The target was a putative HTH-type transcriptional regulator from bacteria.

Target sequence: MDVTGDDLLKMLTALSNPHRLRIVGVLSAERDYVSRLAVRLGMSRPLLHMHLARLEAAGLIEGSLELSADGKAMKFFEVTPFALQLTPQTVAEAVKTLTDAATEK

Starting nanobody (the binder), numbered sequentially along its chain: QVKLEESGGGLVQAGGSLRLSCAASGRTSSIIWTGWFRQTPGKERELVAAIETDDGATHYADSVKGRFTISRDNAKSTVYLQMNSLKPEDTAVYYCAAEVRYSDILYWGPGTQVTVSS

Here is the predicted structure of the unmutated complex.
Amino acid sequence: MDVTGDDLLKMLTALSNPHRLRIVGVLSAERDYVSRLAVRLGMSRPLLHMHLARLEAAGLIEGSLELSADGKAMKFFEVTPFALQLTPQTVAEAVKTLTDAATEK
Amino acid sequence: QVKLEESGGGLVQAGGSLRLSCAASGRTSSIIWTGWFRQTPGKERELVAAIETDDGATHYADSVKGRFTISRDNAKSTVYLQMNSLKPEDTAVYYCAAEVRYSDILYWGPGTQVTVSS
């Protein structure tokens, strides 16, 4: 799949954090909702919400709202079917569409 | 539902102090944590500090540890962020956020500008 330079940079930036790698790892096995994911990861709710937002903004996960049997909102996340082959050649091709706008860490 | 409103932002000289307030109204008894995030133009929103309702546990970004203190006044349903030793890099829009029990939805305030001049 062709990826733009800006999308490549966005994806790599989002994945350059051990918490976000672990989140993707857990979600790759099965989709999960925020409350249970926080417990499984041993992560505080505020930190988890921040990392999920960064992963979602990069297109690596998708969130959806679902109702439980008692009517409570559950925010589920699942990984997108992203695939990235990183070689000097694929980076060189992506650079052709890179703009000067860059996101700092 | 829950409504959050920030106050206390403004312009301050480097080394100075500000105290932000986040007043909660509505179903405030359902809040499980309240916190502060900040965002500068061109950057992602980052957690600054949070306080959990049940046990009062606090969480801080490394960049603010030792300078910022989050606290809660249960009588007023208000959470405070005391910001000391402010630096120009603390300049941002500060947002209050809260999560409610049995729901994964976050509630956000409209934000308050903090500007730290040299």
């Amino acid at each position: 799949m062709d990826v733009t330079g800006d999308d490549l940079l966005k994806m790599l930036t989002a994945l350059s954090n051990p918490h976000r790698l672990r989140i993707v790892g857990v979600l790759s096995a099965e989709r999960d909702y925020v409350s249970r994911l926080a417990v499984r990861l041993g992560m505080s709710r505020p930190l988890l919400h921040m990392h999920l937002a960064r992963l979602e903004a990069a297109g690596l996960i998708e969130g959806s709202l679902e109702l439980s049997a008692d009517g409570k909102a559950m925010k589920f996340f699942e990984v997108t079917p992203f695939a990235l082959q990183l070689t000097p050649q694929t980076v060189a091709e992506a650079v052709k569409t890179l703009t000067d706008a860059a996101t700092e860490k | 539902q829950v409504k959050l409103e920030e106050s206390g932002g403004g312009l301050v000289q480097a080394g100075g102090s500000l105290r932000l307030s986040c007043a909660a109204s509505g179903r405030t008894s359902s809040i499980i944590w309240t916190g502060w995030f900040r965002q500068t133009p061109g950057k992602e929103r980052e957690l600054v500090a949070a306080i959990e309702t049940d046990d009062g546990a606090t969480h801080y970004a490394d960049s603010v540890k030792g300078r910022f203190t989050i606290s809660r006044d249960n009588a007023k349903s208000t959470v405070y962020l005391q910001m000391n030793s402010l630096k120009p890099e603390d300049t941002a829009v500060y947002y209050c956020a809260a999560e409610v029990r049995y729901s994964d939805i976050l509630y956000w305030g409209p934000g308050t500008q903090v500007t730290v001049s040299s």

All structures and binding effects described here were model predictions, and none was tested experimentally.

Trial 1 made p.Ile32Tyr in CDR1 of the starting binder, which had no reliable placement on the target and so no assignable contacts. Computed binding went down. The variant could not be placed reliably either, leaving the loss unexplained, and Ile32 was kept.

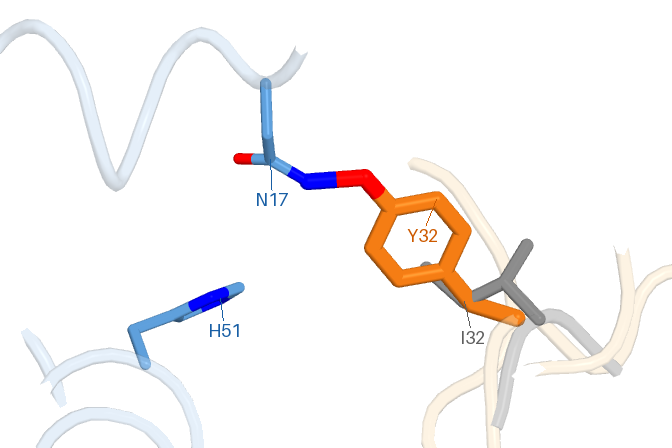
p.Ile32Tyr near target Asn17 and His51, with the old binder laid onto the new pose (old side chain gray, new one orange, target residues blue). Throughout, dashed lines are the polar contacts of just the one model drawn; the text counts only contacts that most of the models share.

Trial 2 introduced p.His59Thr in CDR2, again with no dependable contacts for the old residue. Computed binding went up, and this became the best design so far. The binder now had a defined pose, with Thr59 grazing Ser44 in a target loop. So light a contact explained little, although a small polar side chain may have fitted there more easily than a histidine ring.

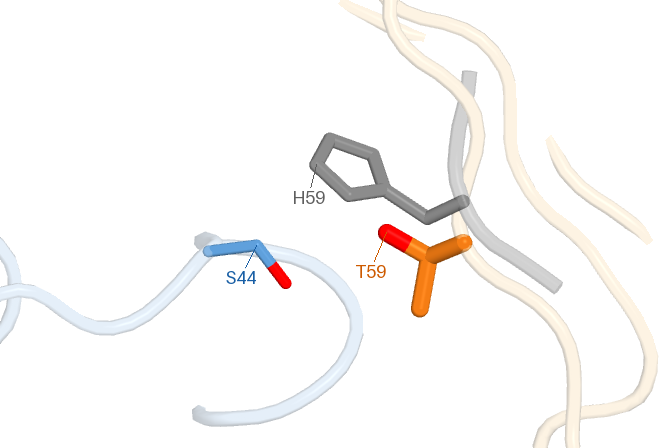
p.His59Thr beside target Ser44.

Trial 3 tested p.Tyr102Glu in CDR3, where the tyrosine lay against target Lys72. Computed binding was essentially unchanged, and the change was not adopted. Glu102 also rested on Lys72, suggesting that this contact did not need a ring. Binder Glu44 gained packing on target Arg54, and binder Asp104 a backbone hydrogen bond with target Ala73, without net benefit.

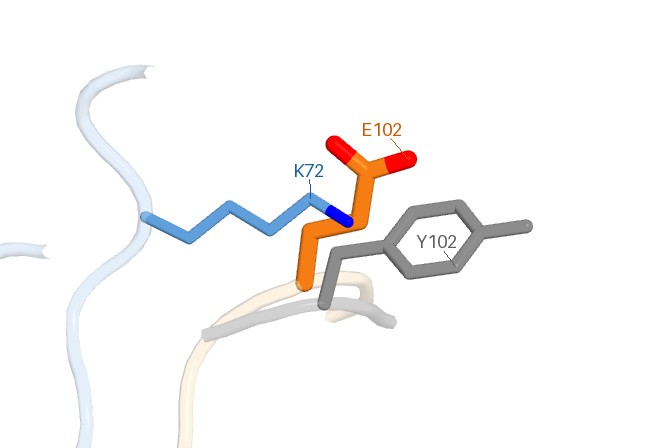
p.Tyr102Glu beside target Lys72.

Trial 4 combined p.Tyr102Glu with p.Asp104Glu, also in CDR3. While Tyr102 leaned on target Lys72, Asp104 hydrogen-bonded to the target's Ser35 side chain and the backbone of Val34, Ser35 and Lys75. It also packed on Val34, Met74 and Lys75 and formed a salt bridge with target Arg45.

The pair raised computed binding and was carried forward. Glu104 kept the hydrogen bonds and packing but switched its salt bridge to Lys72. Both new glutamates made backbone hydrogen bonds with Ala73 in a target strand, and binder Trp33 gained packing on target His49. Since Glu102 alone had been neutral, the longer acid at 104 probably mattered, perhaps by reaching its site while letting CDR3 pair with the strand. It was not tested without Glu102.

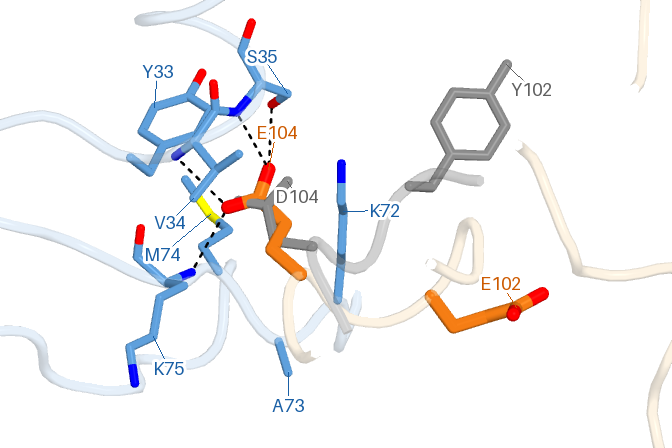
p.Tyr102Glu and p.Asp104Glu with target Val34, Ser35 and Lys72 to Lys75.

In trial 5, p.Glu52Tyr replaced a CDR2 residue that only brushed target Pro46. Computed binding fell sharply, so Glu52 stayed. The binder took a different pose, with Tyr52 packing on target Met50 and Arg54 and hydrogen-bonding to the Met50 backbone. These local gains apparently could not make up for leaving the earlier arrangement.

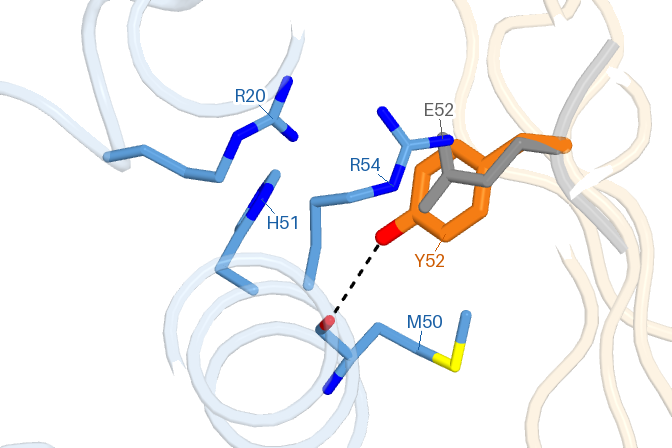
p.Glu52Tyr near target Met50, His51 and Arg54, with the old binder laid onto the new pose.

Trial 6 paired p.Ile32Thr with p.Glu104Leu. Ile32 lightly touched target Arg45, whereas Glu104 held the polar network around target Val34, Ser35, Lys72 and Lys75. A large drop in computed binding followed, and both changes were discarded. No reliable pose remained. Leucine cannot accept side-chain hydrogen bonds or form salt bridges, making it the likelier cause, although Thr32 may have contributed.

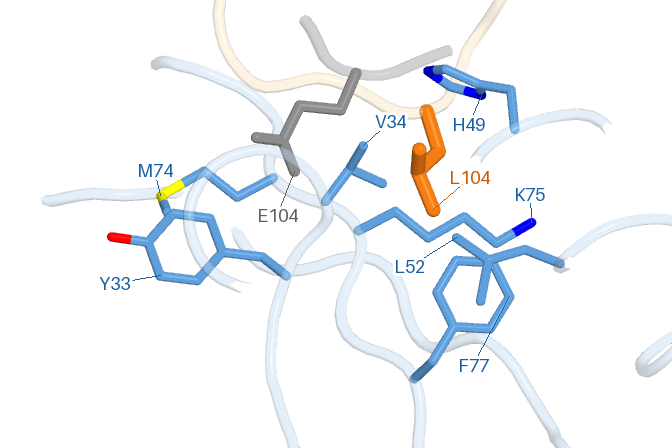
p.Glu104Leu near target Val34, Met74 and Lys75.

Trial 7 made p.Glu52Asp, at the marginal contact with target Pro46, and p.Glu104Gly, at the acid bound by target Val34, Ser35 and Lys75. Computed binding went down steeply, and the best design so far stood. In a new pose, Asp52 packed and formed a salt bridge with target Arg54, while Gly104 merely skimmed target His19 and Leu47. Losing the carboxylate probably released CDR3, though neither change was isolated.

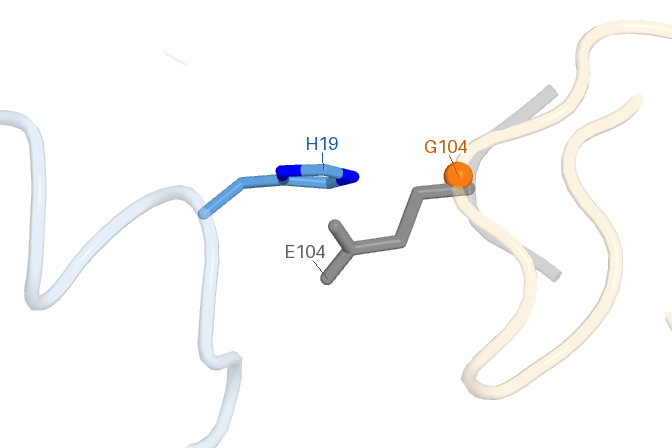
p.Glu104Gly near target His19, with the old binder laid onto the new pose.

Trial 8 brought p.Arg101Tyr and p.Glu102Val into CDR3. Arg101 had slight contact with target Lys72, and Glu102 made a backbone hydrogen bond with target Ala73. The variant had lower computed binding and was set aside. Both new residues packed on Lys72, but binder positions 102 and 104 lost their backbone bonds to Ala73. Glu104 also lost packing on target Lys75, while gaining a salt bridge with target Arg45. Weaker strand pairing was a plausible cost.

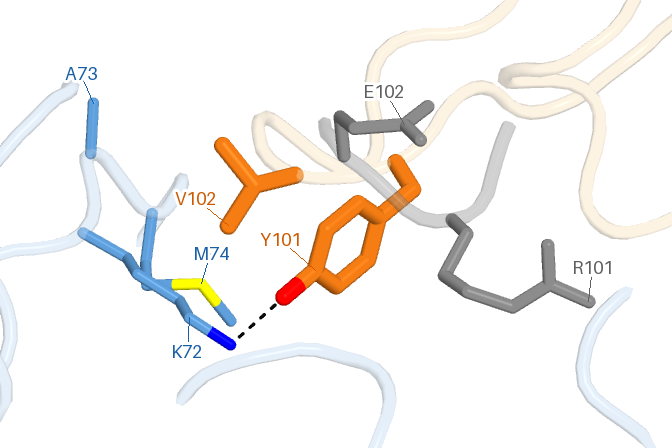
p.Arg101Tyr and p.Glu102Val beside target Lys72, Ala73 and Met74.

Trial 9 tested p.Glu102Leu alone, at the same backbone link to target Ala73. Computed binding dropped substantially, and Glu102 was retained. Leu102 packed on target Lys72, and both it and Glu104 lacked the Ala73 bond. Binder Glu99 lost packing on target Arg45, as did Glu104 on target Met74. New salt bridges, from binder Glu44 to target Arg54 and from Glu104 to target Arg45, did not compensate. The side chain at 102 therefore seemed to influence how the CDR3 backbone met the strand.

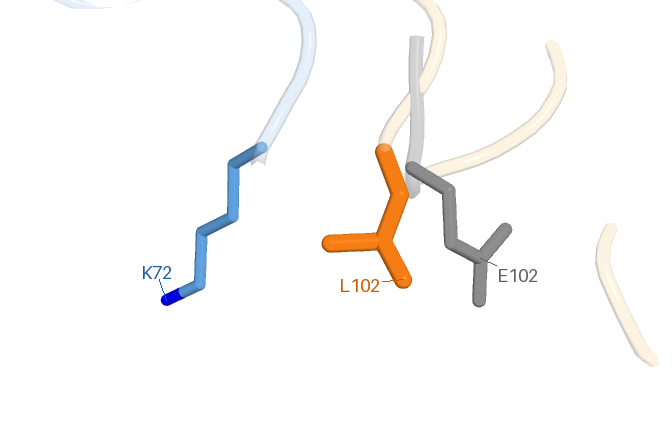
p.Glu102Leu beside target Lys72.

Trial 10 combined p.Ser103Asn with p.Glu104Gln in CDR3. Ser103 grazed target Ala73, next to the hydrogen bonds and salt bridge of Glu104. Computed binding was far lower, and neither change was kept. The pose shifted: Asn103 had no stable contact, and Gln104 packed and hydrogen-bonded with target His19. Binder Glu102 lost its Ala73 bond, and Glu99 its packing on target Arg45. Glutamine has glutamate's size without its charge, so the site probably needed the charge, although Asn103 could have shared the blame.

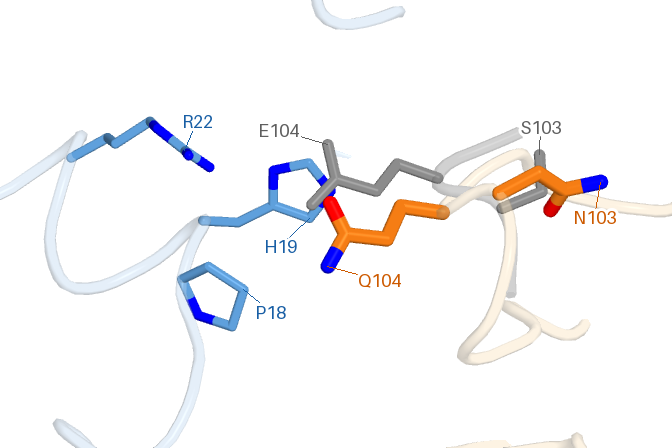
p.Ser103Asn and p.Glu104Gln near target Pro18, His19 and Arg22, with the old binder laid onto the new pose.

Trial 11 introduced p.Ser103Ile and p.Ile105Leu in CDR3, where Ser103 just reached target Ala73 and Ile105 rested on target Leu65. Computed binding rose, making this the best design so far. Ile103 packed on Leu65 and Ala73, and Leu105 on Leu65 and target Lys75. Between them, Glu104 added a salt bridge with target Arg45, although binder Glu99 lost packing there. Together the aliphatic side chains probably covered the nonpolar face of the target's strands more fully.

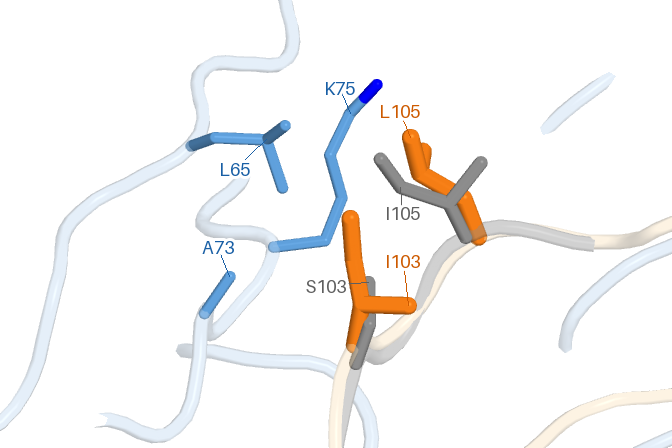
p.Ser103Ile and p.Ile105Leu with target Leu65, Ala73 and Lys75.

Trial 12 made p.Glu52Ile and p.Glu104Arg. Glu52 by then had no consistent contact, while Glu104 formed salt bridges with target Arg45 and Lys72 alongside its hydrogen bonds. Computed binding went down by a wide margin, and the pair was rejected. The binder lay differently, with Ile52 on target Leu47, Met50 and His51, and Arg104 only brushing target Gly42. The basic site probably repelled arginine, though Ile52 may also have encouraged the move.

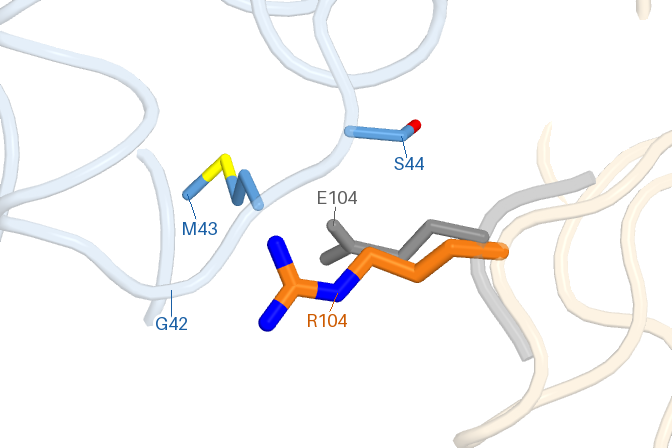
p.Glu104Arg near target Gly42, Met43 and Ser44, with the old binder laid onto the new pose.

Trial 13 joined p.Thr59Gly with p.Glu99Gln in CDR3. Thr59 now hydrogen-bonded to target Ser44. Glu99 formed a salt bridge with target Arg45 and both packed and hydrogen-bonded with target His49. The result was a steep fall in computed binding, so both original residues stayed. The variant could not be positioned with confidence. Removing either the hydroxyl or the charge could have destabilized the interface.

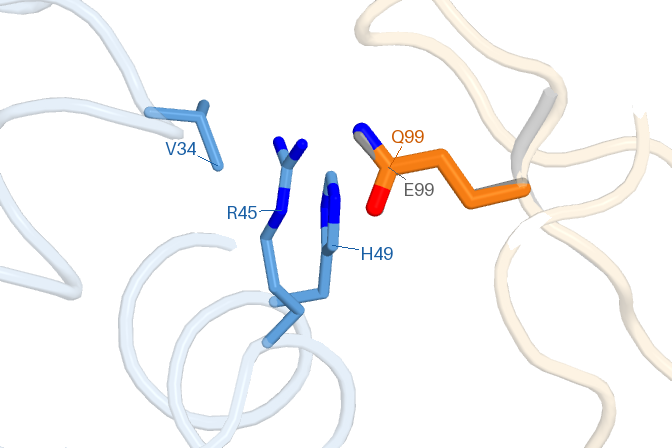
p.Glu99Gln near target Val34, Arg45 and His49, with the variant laid onto the earlier design's pose.

Trial 14 tested p.Trp33Met in CDR1 with p.Glu102Met. Trp33 lay across Arg45, Pro46 and His49 of a target helix, and Glu102 paired with the target Ala73 backbone. Computed binding declined heavily, and the variant was dropped. In an altered pose, Met33 packed on target Met50 and Met102 had no lasting contact. Flexible methionine may have replaced the broad indole poorly, but the lost strand pairing was an equally plausible cause.

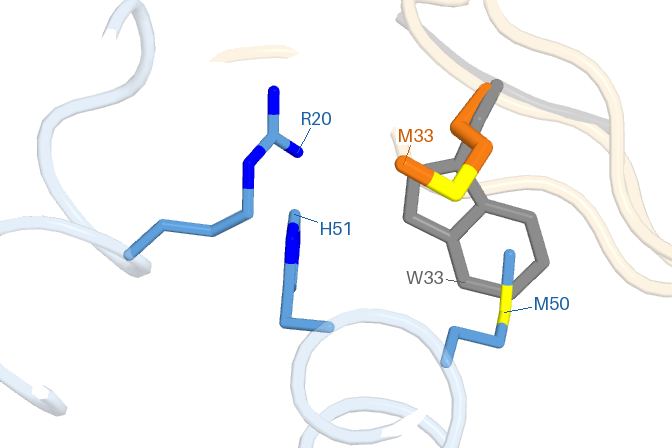
p.Trp33Met near target Arg20, Met50 and His51, with the old binder laid onto the new pose.

Trial 15 paired p.Ala50Phe in CDR2 with p.Glu102Phe. Ala50 packed on target Pro46, and Glu102 held its backbone bond to target Ala73. Computed binding stayed about level, and the best design so far was not replaced. Phe50 reached target Ser44 as well as Pro46, and Phe102 packed on target Lys72 while preserving the Ala73 bond. Lost packing may have offset these gains: binder Trp33, Ile103 and Glu104 no longer rested on target His49, Leu65 and Lys72, respectively.

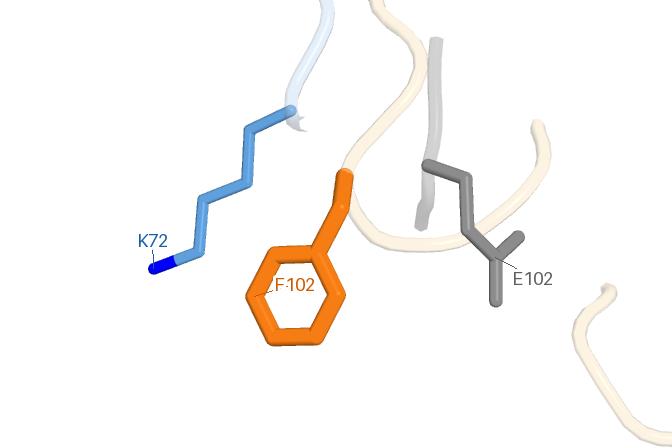
p.Glu102Phe beside target Lys72.

Trial 16 shortened both CDR3 acids with p.Glu99Asp and p.Glu104Asp. Glu99 engaged target Arg45 and His49, and Glu104 held its network of hydrogen bonds and salt bridges. Computed binding went down greatly, and the glutamates were kept. Asp99 retained only the His49 hydrogen bond, and Asp104 only a hydrogen bond to target Ser35 and packing on target Lys75. Binder Ile103 lost target Leu65, and Leu105 lost Lys75. Reduced reach was a likely factor, but Asp104 had occupied this site well earlier, so the loss may have depended on Asp99 or the changed neighbors.

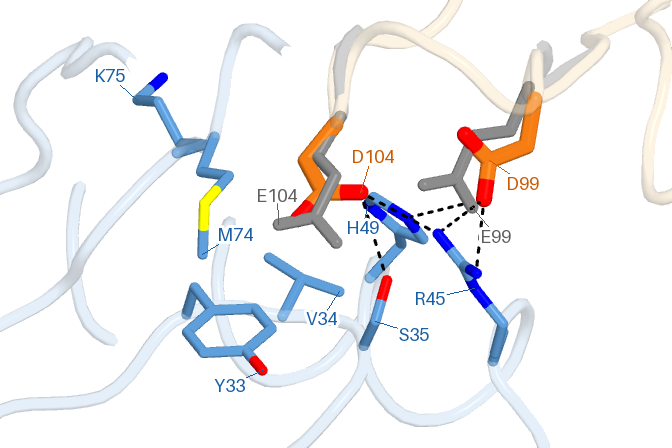
p.Glu99Asp and p.Glu104Asp with target Val34, Ser35, Arg45, His49 and Lys75.

The best design overall came from trial 11 and carried p.His59Thr, p.Tyr102Glu, p.Ser103Ile, p.Asp104Glu and p.Ile105Leu. Its computed binding was far above that of the starting binder, and its interface was predicted with confidence.

Final sequence: QVKLEESGGGLVQAGGSLRLSCAASGRTSSIIWTGWFRQTPGKERELVAAIETDDGATTYADSVKGRFTISRDNAKSTVYLQMNSLKPEDTAVYYCAAEVREIELLYWGPGTQVTVSS

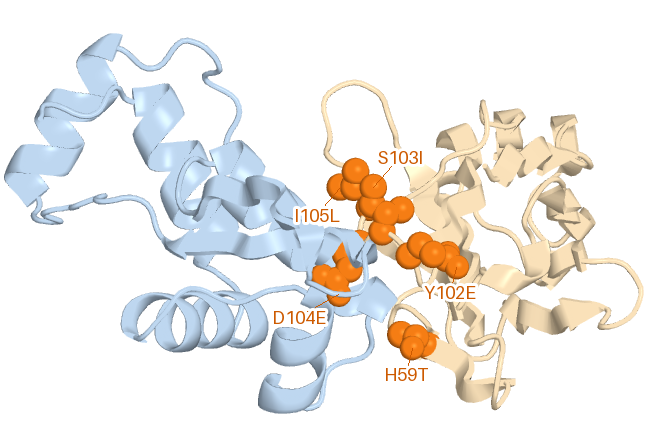
The whole final complex, with the target pale blue, the binder pale orange and side chains that differ from the start shown as orange spheres.

The predictions favored a binder centered on an acid at 104, preferably glutamate, accepting hydrogen bonds from target Val34, Ser35 and Lys75 and pairing with target Arg45 and Lys72. They favored aliphatic residues at 103 and 105 over target Leu65, and a residue at 102 that preserved backbone pairing with target Ala73, as glutamate and phenylalanine did. Around the target helix bearing Arg45, Pro46 and His49, the preferred design used Glu99, aromatic Trp33 and nonpolar Ile32, Leu47, Ala50 and Leu106, with small, polar Thr59 at target Ser44. Most of these requirements were inferred from paired changes or contacts alone. The predictions argued against leucine at 102, tyrosine at 32 or 52, neutral or basic residues at 104, shortening both acids together, and new contacts gained at the expense of the CDR3 backbone pairing.